A binder for this site on dynein light chain had to satisfy two kinds of chemistry at once: an exposed strand edge that offered backbone hydrogen bonds, and a neighbouring helical face where small, mostly nonpolar side chains lay among glutamates and glutamines. Every structure and binding outcome described here was predicted by a computational model, and none was measured in an experiment.

The target sequence was: MDRSYGRALRSMNDRVNTCIVKCVDMSEEMQQEAIAVSTTALQEYNIEKDIAKYIKKEFDKQYGPPWHCIVGRNYGSYVTHEVNHFIYFYSGQTAILLFRSG

The starting design, a 75-residue minibinder, was: ERRLLEIGPANGTIRLRDEDEEWPVTYRVNFRLSSGTPLTAYAARNPSGTRLAVIVDEDNEVVYDRVFDPDEELQ

The predicted pose of the binder on its target:
């Protein structure tokens, strides 16, 4: 086994993060979907806009438009959302806001 | 009937119990549902570009799995 995981700690990411749900109005099944889709997006894309686009498009497809997604660090937000269609969580230092409103 | 997730050495691969394919893990996240239930999500990708997301509980029982189509812009 390569010992690079110990040395790679200095590379900042061994692909293991903790997600912390900060605010949620969403079924637990949909929370699972949000985490799964977001985990896939974070692996596939490095640019916050592309991550947000992926998540929004998957939720539009799965649950019907219009979903909105914001991905970034150190931002404030204030939005109106449909009941049971809102989640705000961190994956590491990245904040992800996902909600349906239209 | 519950499915167990088989996790390869150093968490580098995953395989759903009843399937032949081993999937290289690309990302792993620990999280809790609003109920407080602790879960782990794995994102994996095979060489053909198909993506798999699996969520397991503390006993590695699968509570969610989904295969995602290749990226739409692959054309």
């Amino acid at each position: 086994m390569d010992r690079s995981y110990g040395r790679a700690l200095r590379s900042m990411n061994d692909r293991v993060n903790t997600c912390i749900v900060k605010c949620v109005d969403m079924s637990e099944e949909m929370q699972q979907e949000a985490i799964a889709v977001s985990t896939t997006a974070l692996q596939e894309y490095n640019i916050e806009k592309d991550i947000a686009k992926y998540i929004k498009k998957e939720f539009d497809k799965q649950y019907g438009p219009p979903w909105h997604c914001i991905v970034g660090r150190n931002y404030g937000s204030y939005v109106t959302h449909e009941v049971n269609h809102f989640i705000y969580f961190y994956s590491g230092q990245t904040a992800i806001l996902l909600f349906r409103s239209g | 009937e519950r499915r167990l997730l088989e996790i390869g050495p150093a968490n580098g691969t995953i395989r759903l119990r009843d399937e032949d394919e081993e999937w290289p893990v690309t990302y792993r996240v620990n999280f809790r549902l609003s109920s407080g239930t602790p879960l782990t999500a794995y994102a994996a990708r095979n060489p053909s570009g198909t993506r798999l997301a699996v969520i397991v509980d503390e006993d590695n029982e699968v509570v969610y799995d989904r295969v995602f189509d290749p990226d739409e812009e692959l054309q």

In the starting model, the binder's third strand paired with the target's strand at Asn17 and Cys19, while its sheet lay across the target helix running from Glu28 to Glu44. Each new design was made from the incumbent, the best design up to that point, and compared with it.

The first replacement was A41L, and its predicted effect was strongly positive. On the binder's fourth strand, Ala41 had only grazed target Ile35 and Thr39, whereas leucine settled against both and against Ala36. The larger nonpolar side chain probably filled a gap between sheet and helix. Binder Phe68 also gained contact with target Ala36 and Thr40, although binder Arg45 lost its salt bridge to target Glu44. This design became the incumbent.

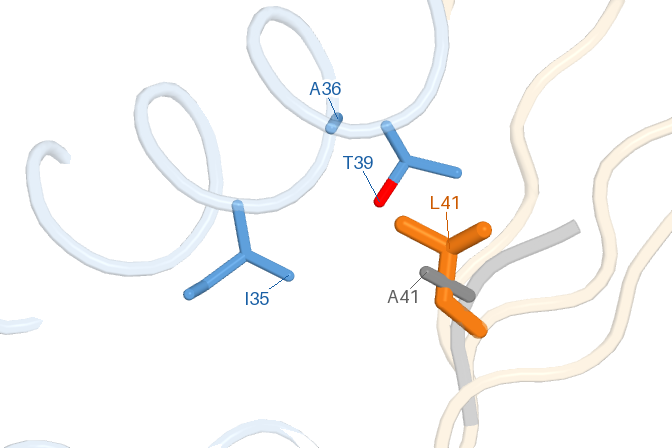
A41L is shown with the old side chain in gray, the new one in orange, and target Ile35, Ala36 and Thr39 in blue. Here and below, any dashes link polar atoms that lie close in one sampled model; the text follows the consensus of the predictions, so the two can differ.

L33Q with A53L was expected to reduce affinity. Binder Leu33, on the third strand, had rested against target Glu28 and Gln31; glutamine instead hydrogen-bonded to Gln32 and the Glu28 backbone. On the fifth strand, Leu53 pressed against target Ala36, which binder Phe68 no longer reached. The new polar bonds may not have repaid the cost of shedding water, or the leucine may have crowded its neighbours.

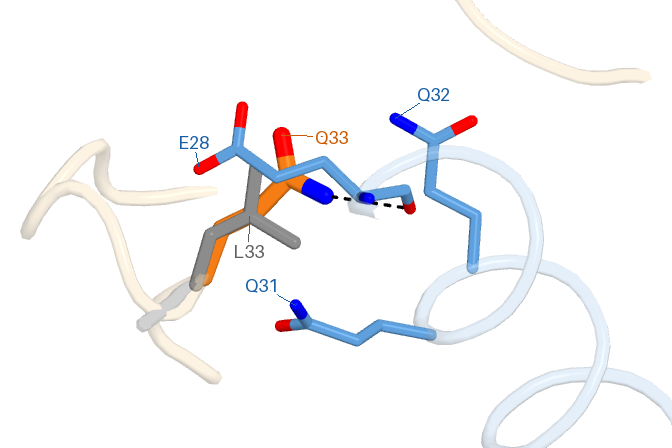
L33Q is shown beside target Glu28, Gln31 and Gln32.

N30E alone left predicted affinity essentially unchanged, and the incumbent stayed. This third-strand position bonded to target Asn17 and Cys19 through its backbone, which glutamate did equally well. An added contact with target Val16 brought no evident benefit.

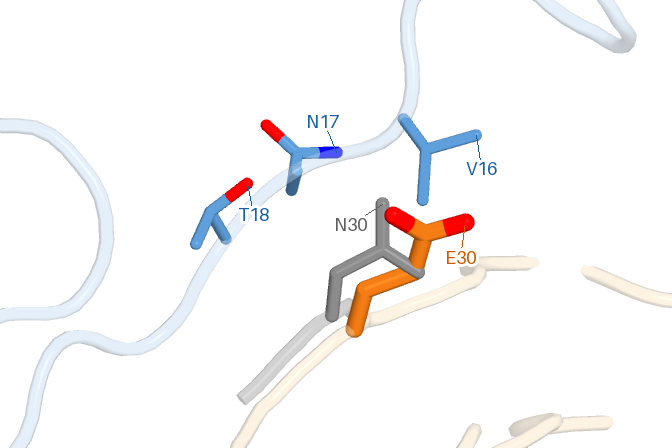
N30E is shown with target Val16, Asn17 and Thr18.

For N30H with R66Y, the predicted effect was strongly negative. Binder His30 preserved the strand pairing. On the sixth strand, however, Arg66 had formed salt bridges with target Glu33 and Glu58, and tyrosine exchanged these for packing against Val37 and Thr40 and hydrogen bonds to Tyr54 and Glu58. Binder Phe68 also moved off target Ala36 and Val37. Losing a cation between the acids was a plausible cause, though it was not tested alone.

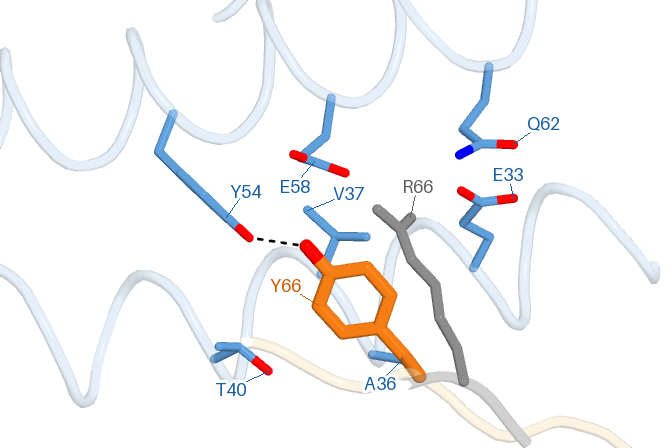
R66Y is shown among target residues including Glu33, Val37, Thr40, Tyr54 and Glu58.

G12V and F68H together were expected to reduce affinity sharply. The binder's sixth-strand Phe68 had covered target Ala36, Val37 and Thr40, but the smaller, more polar histidine merely brushed Thr40 and Tyr54. In a binder loop, Val12 lost only the glycine's faint contact with target Leu9, so the missing nonpolar cover seemed the likelier explanation.

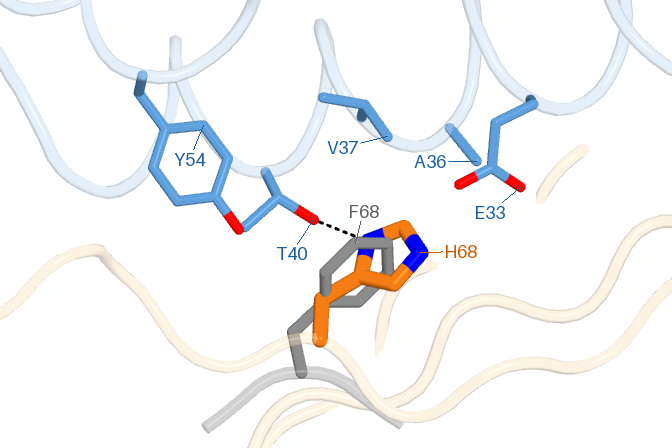
F68H is shown near target Ala36, Val37, Thr40 and Tyr54.

The next design combined I7V, Y27E and N46R, with a strongly negative predicted effect. The binder could no longer be placed reliably on the target. Its third-strand Tyr27 had lain against target Arg15, Asn17 and Gln43 and hydrogen-bonded to Asn17, while Ile7 on the first strand and Asn46 on the fourth had made no lasting target contact. Without a dependable structure, the loss could not be assigned to any one replacement.

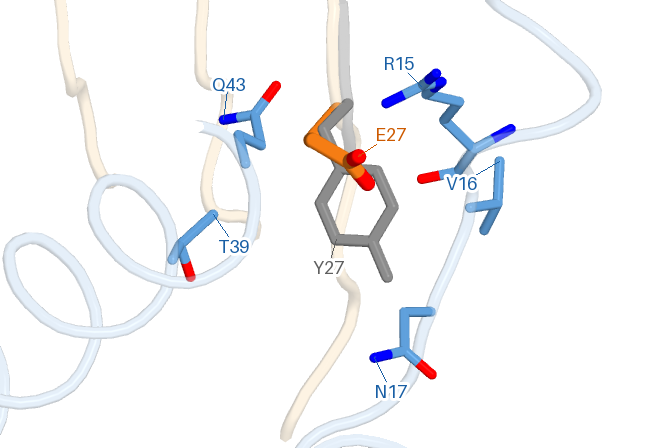
Y27E is shown laid onto the earlier design's pose, near target Arg15, Asn17, Thr39 and Gln43.

G12W with V63S had a negative predicted effect. Tryptophan reached from the binder loop to target Ser11, Met12 and Arg15, and serine on the sixth strand hydrogen-bonded to target Gln32, which valine had hardly reached. Yet the whole binder shifted, separating its Leu33 from target Gln31 and its Ile55 from Gln32, and breaking the salt bridge from its Arg51 to Glu44. The new contacts apparently did not make up for those displaced.

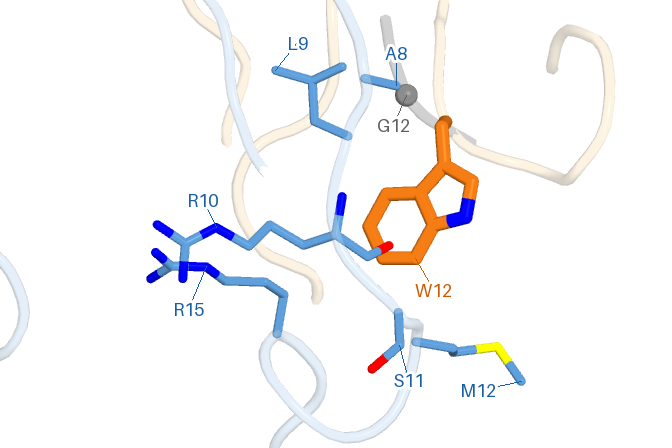
G12W is shown with target Leu9, Ser11, Met12 and Arg15.

A large reduction in affinity was expected from R51K with R66D. On the binder's fifth strand, Lys51 kept the salt bridge to target Glu44 but lacked arginine's hydrogen bond to Gln43. Binder Asp66 gave up the bridges to target Glu33 and Glu58 and put a negative charge near Glu33. This again suggested that the acidic patch favored a cation, although the lysine may have contributed.

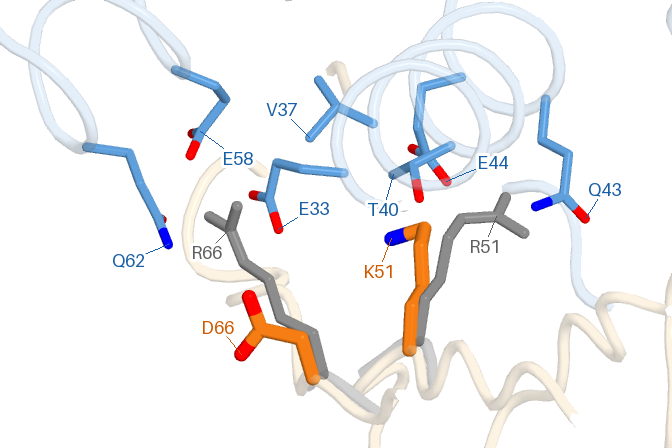
R51K and R66D are shown with target residues including Glu33, Gln43, Glu44 and Glu58.

N30E, V63T and E73L together were expected to enhance affinity. Binder Glu30 retained the backbone pairing, and Thr63 gained a hydrogen bond to target Gln32. Near the binder's C terminus, Glu73 had only skimmed target Lys57; leucine lay against Thr40, Glu44 and Tyr54 and made a backbone hydrogen bond to Tyr45. Since N30E alone had been neutral, the gain probably came from the new hydrogen bond at 63, the nonpolar cover at 73, or both. All three replacements passed into the new incumbent.

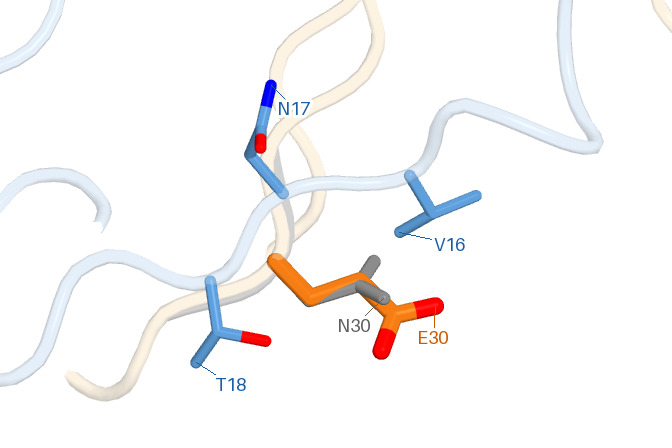
N30E is shown alongside target Val16, Asn17 and Thr18.

The predicted effect of N11T, V25A and E30D was negative. Binder loop positions 11 and 25 had both been in marginal contact with target Asn13; afterwards Thr11 had no steady partner and Ala25 just reached target Met12. Binder Asp30 kept the backbone bonds, while Thr26 lost its hydrogen bond to target Gln43. Aspartate and alanine favor extended structure less than the residues they replaced, which may have mattered, but the contacts identified no clear cause.

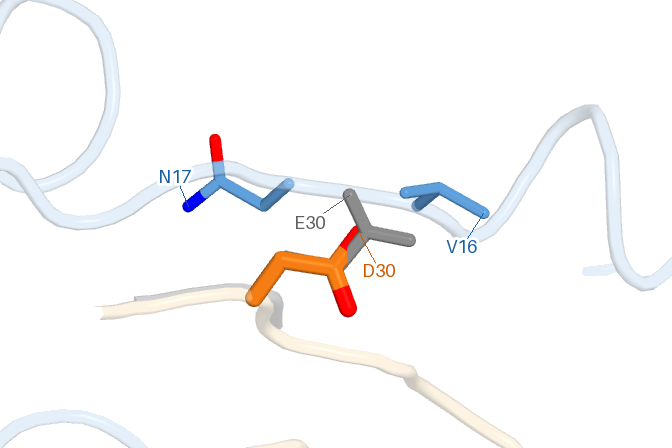
E30D is shown next to target Val16 and Asn17.

S35L with L41F was expected to reduce affinity greatly, and no trustworthy bound arrangement emerged. In the incumbent, the binder's loop residue Ser35 had hydrogen-bonded to target Glu28 through both side chain and backbone, and Leu41 had fitted against target Ile35 and Ala36. Removing the hydroxyl, or forcing a rigid ring into a space that suited leucine, could each have been responsible.

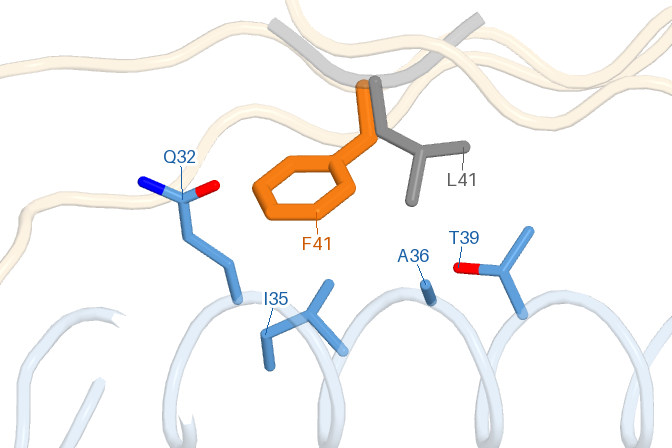
L41F is shown with target Gln32, Ile35, Ala36 and Thr39.

The single replacement I55Q had a strongly negative predicted effect. Ile55, on the binder's fifth strand, had leaned on target Gln32, and with glutamine there the binder's placement became uncertain. A branched, nonpolar side chain was probably needed to support the sheet or its fit to the helix, even though its target partner was polar.

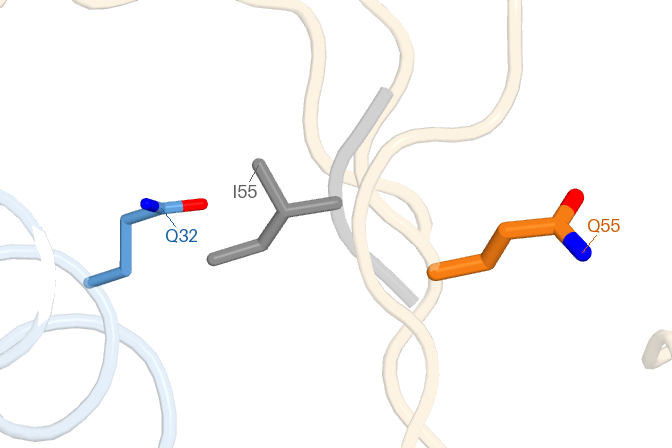
I55Q is shown laid onto the earlier design's pose, beside target Gln32.

A10P, N11D and F68Y came next and were expected to reduce affinity substantially. Neither new loop residue, Pro10 or Asp11, held a target contact. Binder Phe68 had sat firmly on target Val37 and Thr40, but tyrosine made only glancing contacts there, and binder Leu73 lost touch with Thr40. As with histidine, a more polar ring seemed poorly suited to this patch, though the loop replacements could also have disturbed the fold.

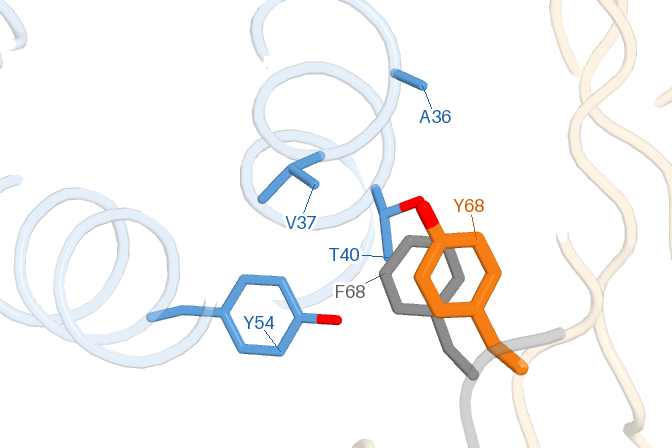
F68Y is shown near target Ala36, Val37, Thr40 and Tyr54.

With T26V and Y27E, the predicted effect was positive. On the binder's third strand, Val26 gave up threonine's hydrogen bond to target Gln43, but Glu27 hydrogen-bonded to both Gln43 and Asn17 and lay against Arg15. Binder Val29 also gained contact with Asn17. Glutamate plausibly suited these amides and the nearby cation, while valine may have steadied the strand. Both replacements entered the incumbent, showing that Y27E was tolerable in this setting despite its part in an earlier loss.

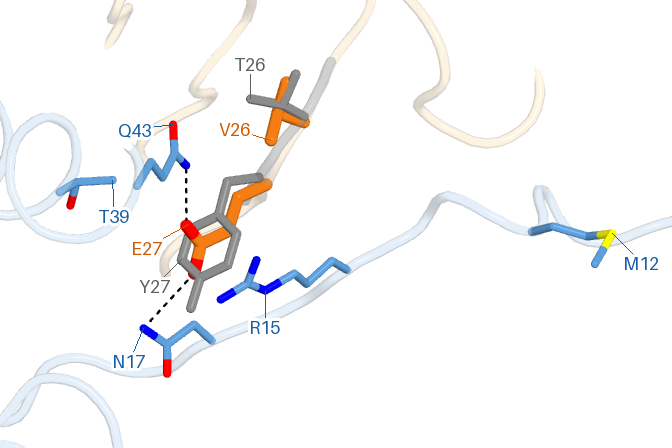
Y27E and T26V are shown with target Met12, Arg15, Asn17, Thr39 and Gln43.

P9E was expected to reduce affinity. Neither proline nor glutamate at this binder loop position engaged the target steadily. Elsewhere, binder Glu27 lost contact with target Arg15 and binder Val25 met target Met12. The contacts explained little, although removing proline may have loosened the loop.

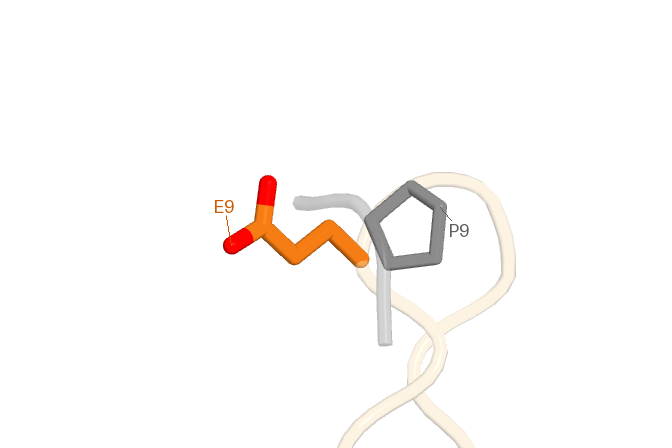
P9E is shown with no target residue close enough to be drawn.

For I7V with D71E, the predicted effect was neutral, and the incumbent was retained. Neither the first-strand position nor the one in the binder's C-terminal loop had a steady target contact before or after. Binder Glu27 again parted from target Arg15, so that change alone was unlikely to explain the result for P9E.

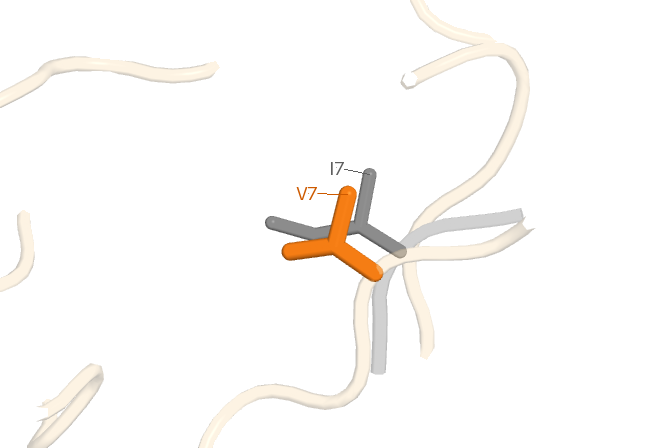
I7V is shown without target residues, as none lay near enough.

The best design overall was the incumbent formed by adding T26V and Y27E to A41L, N30E, V63T and E73L. Its predicted affinity was far better than that of the start, and its interface was modelled with confidence. Its sequence was: ERRLLEIGPANGTIRLRDEDEEWPVVERVEFRLSSGTPLTLYAARNPSGTRLAVIVDEDNEVTYDRVFDPDELLQ

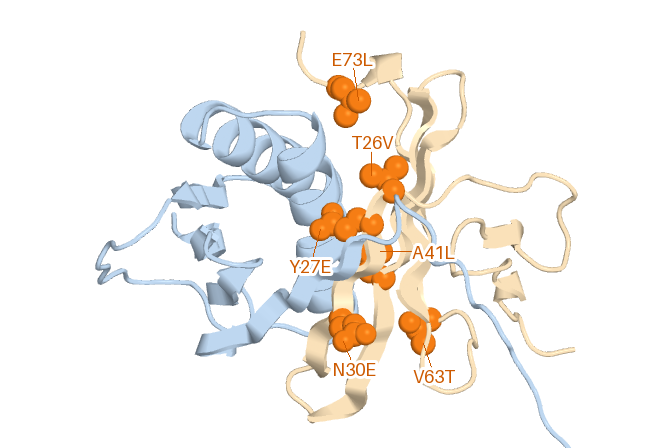
The whole final complex is shown with the target in pale blue, the binder in pale orange, and side chains that differ from the start as orange spheres.

Overall, the predictions favored a binder strand whose backbone at positions 28 and 30 paired with target Arg15, Asn17 and Cys19, with a hydrogen-bonding side chain such as glutamate at 27. Over the helical face they favored nonpolar binder residues: leucine at 41 and isoleucine at 55, each supported by a single replacement, and, on evidence from combined replacements, leucine at 33 and 73 and phenylalanine at 68. Polar partners ringed this core, with binder Ser35 meeting target Glu28, Thr63 meeting Gln32, Arg51 meeting Gln43 and Glu44, and Arg66 bridging Glu33 and Glu58.

The predictions disfavored designs that put more polar side chains at 33, 55 or 68, removed the positive charge at 66, combined an aromatic ring at 41 with loss of the serine at 35, or replaced the loop proline at 9 with glutamate. Additional contacts did not reliably improve predicted affinity when they came at the expense of existing ones.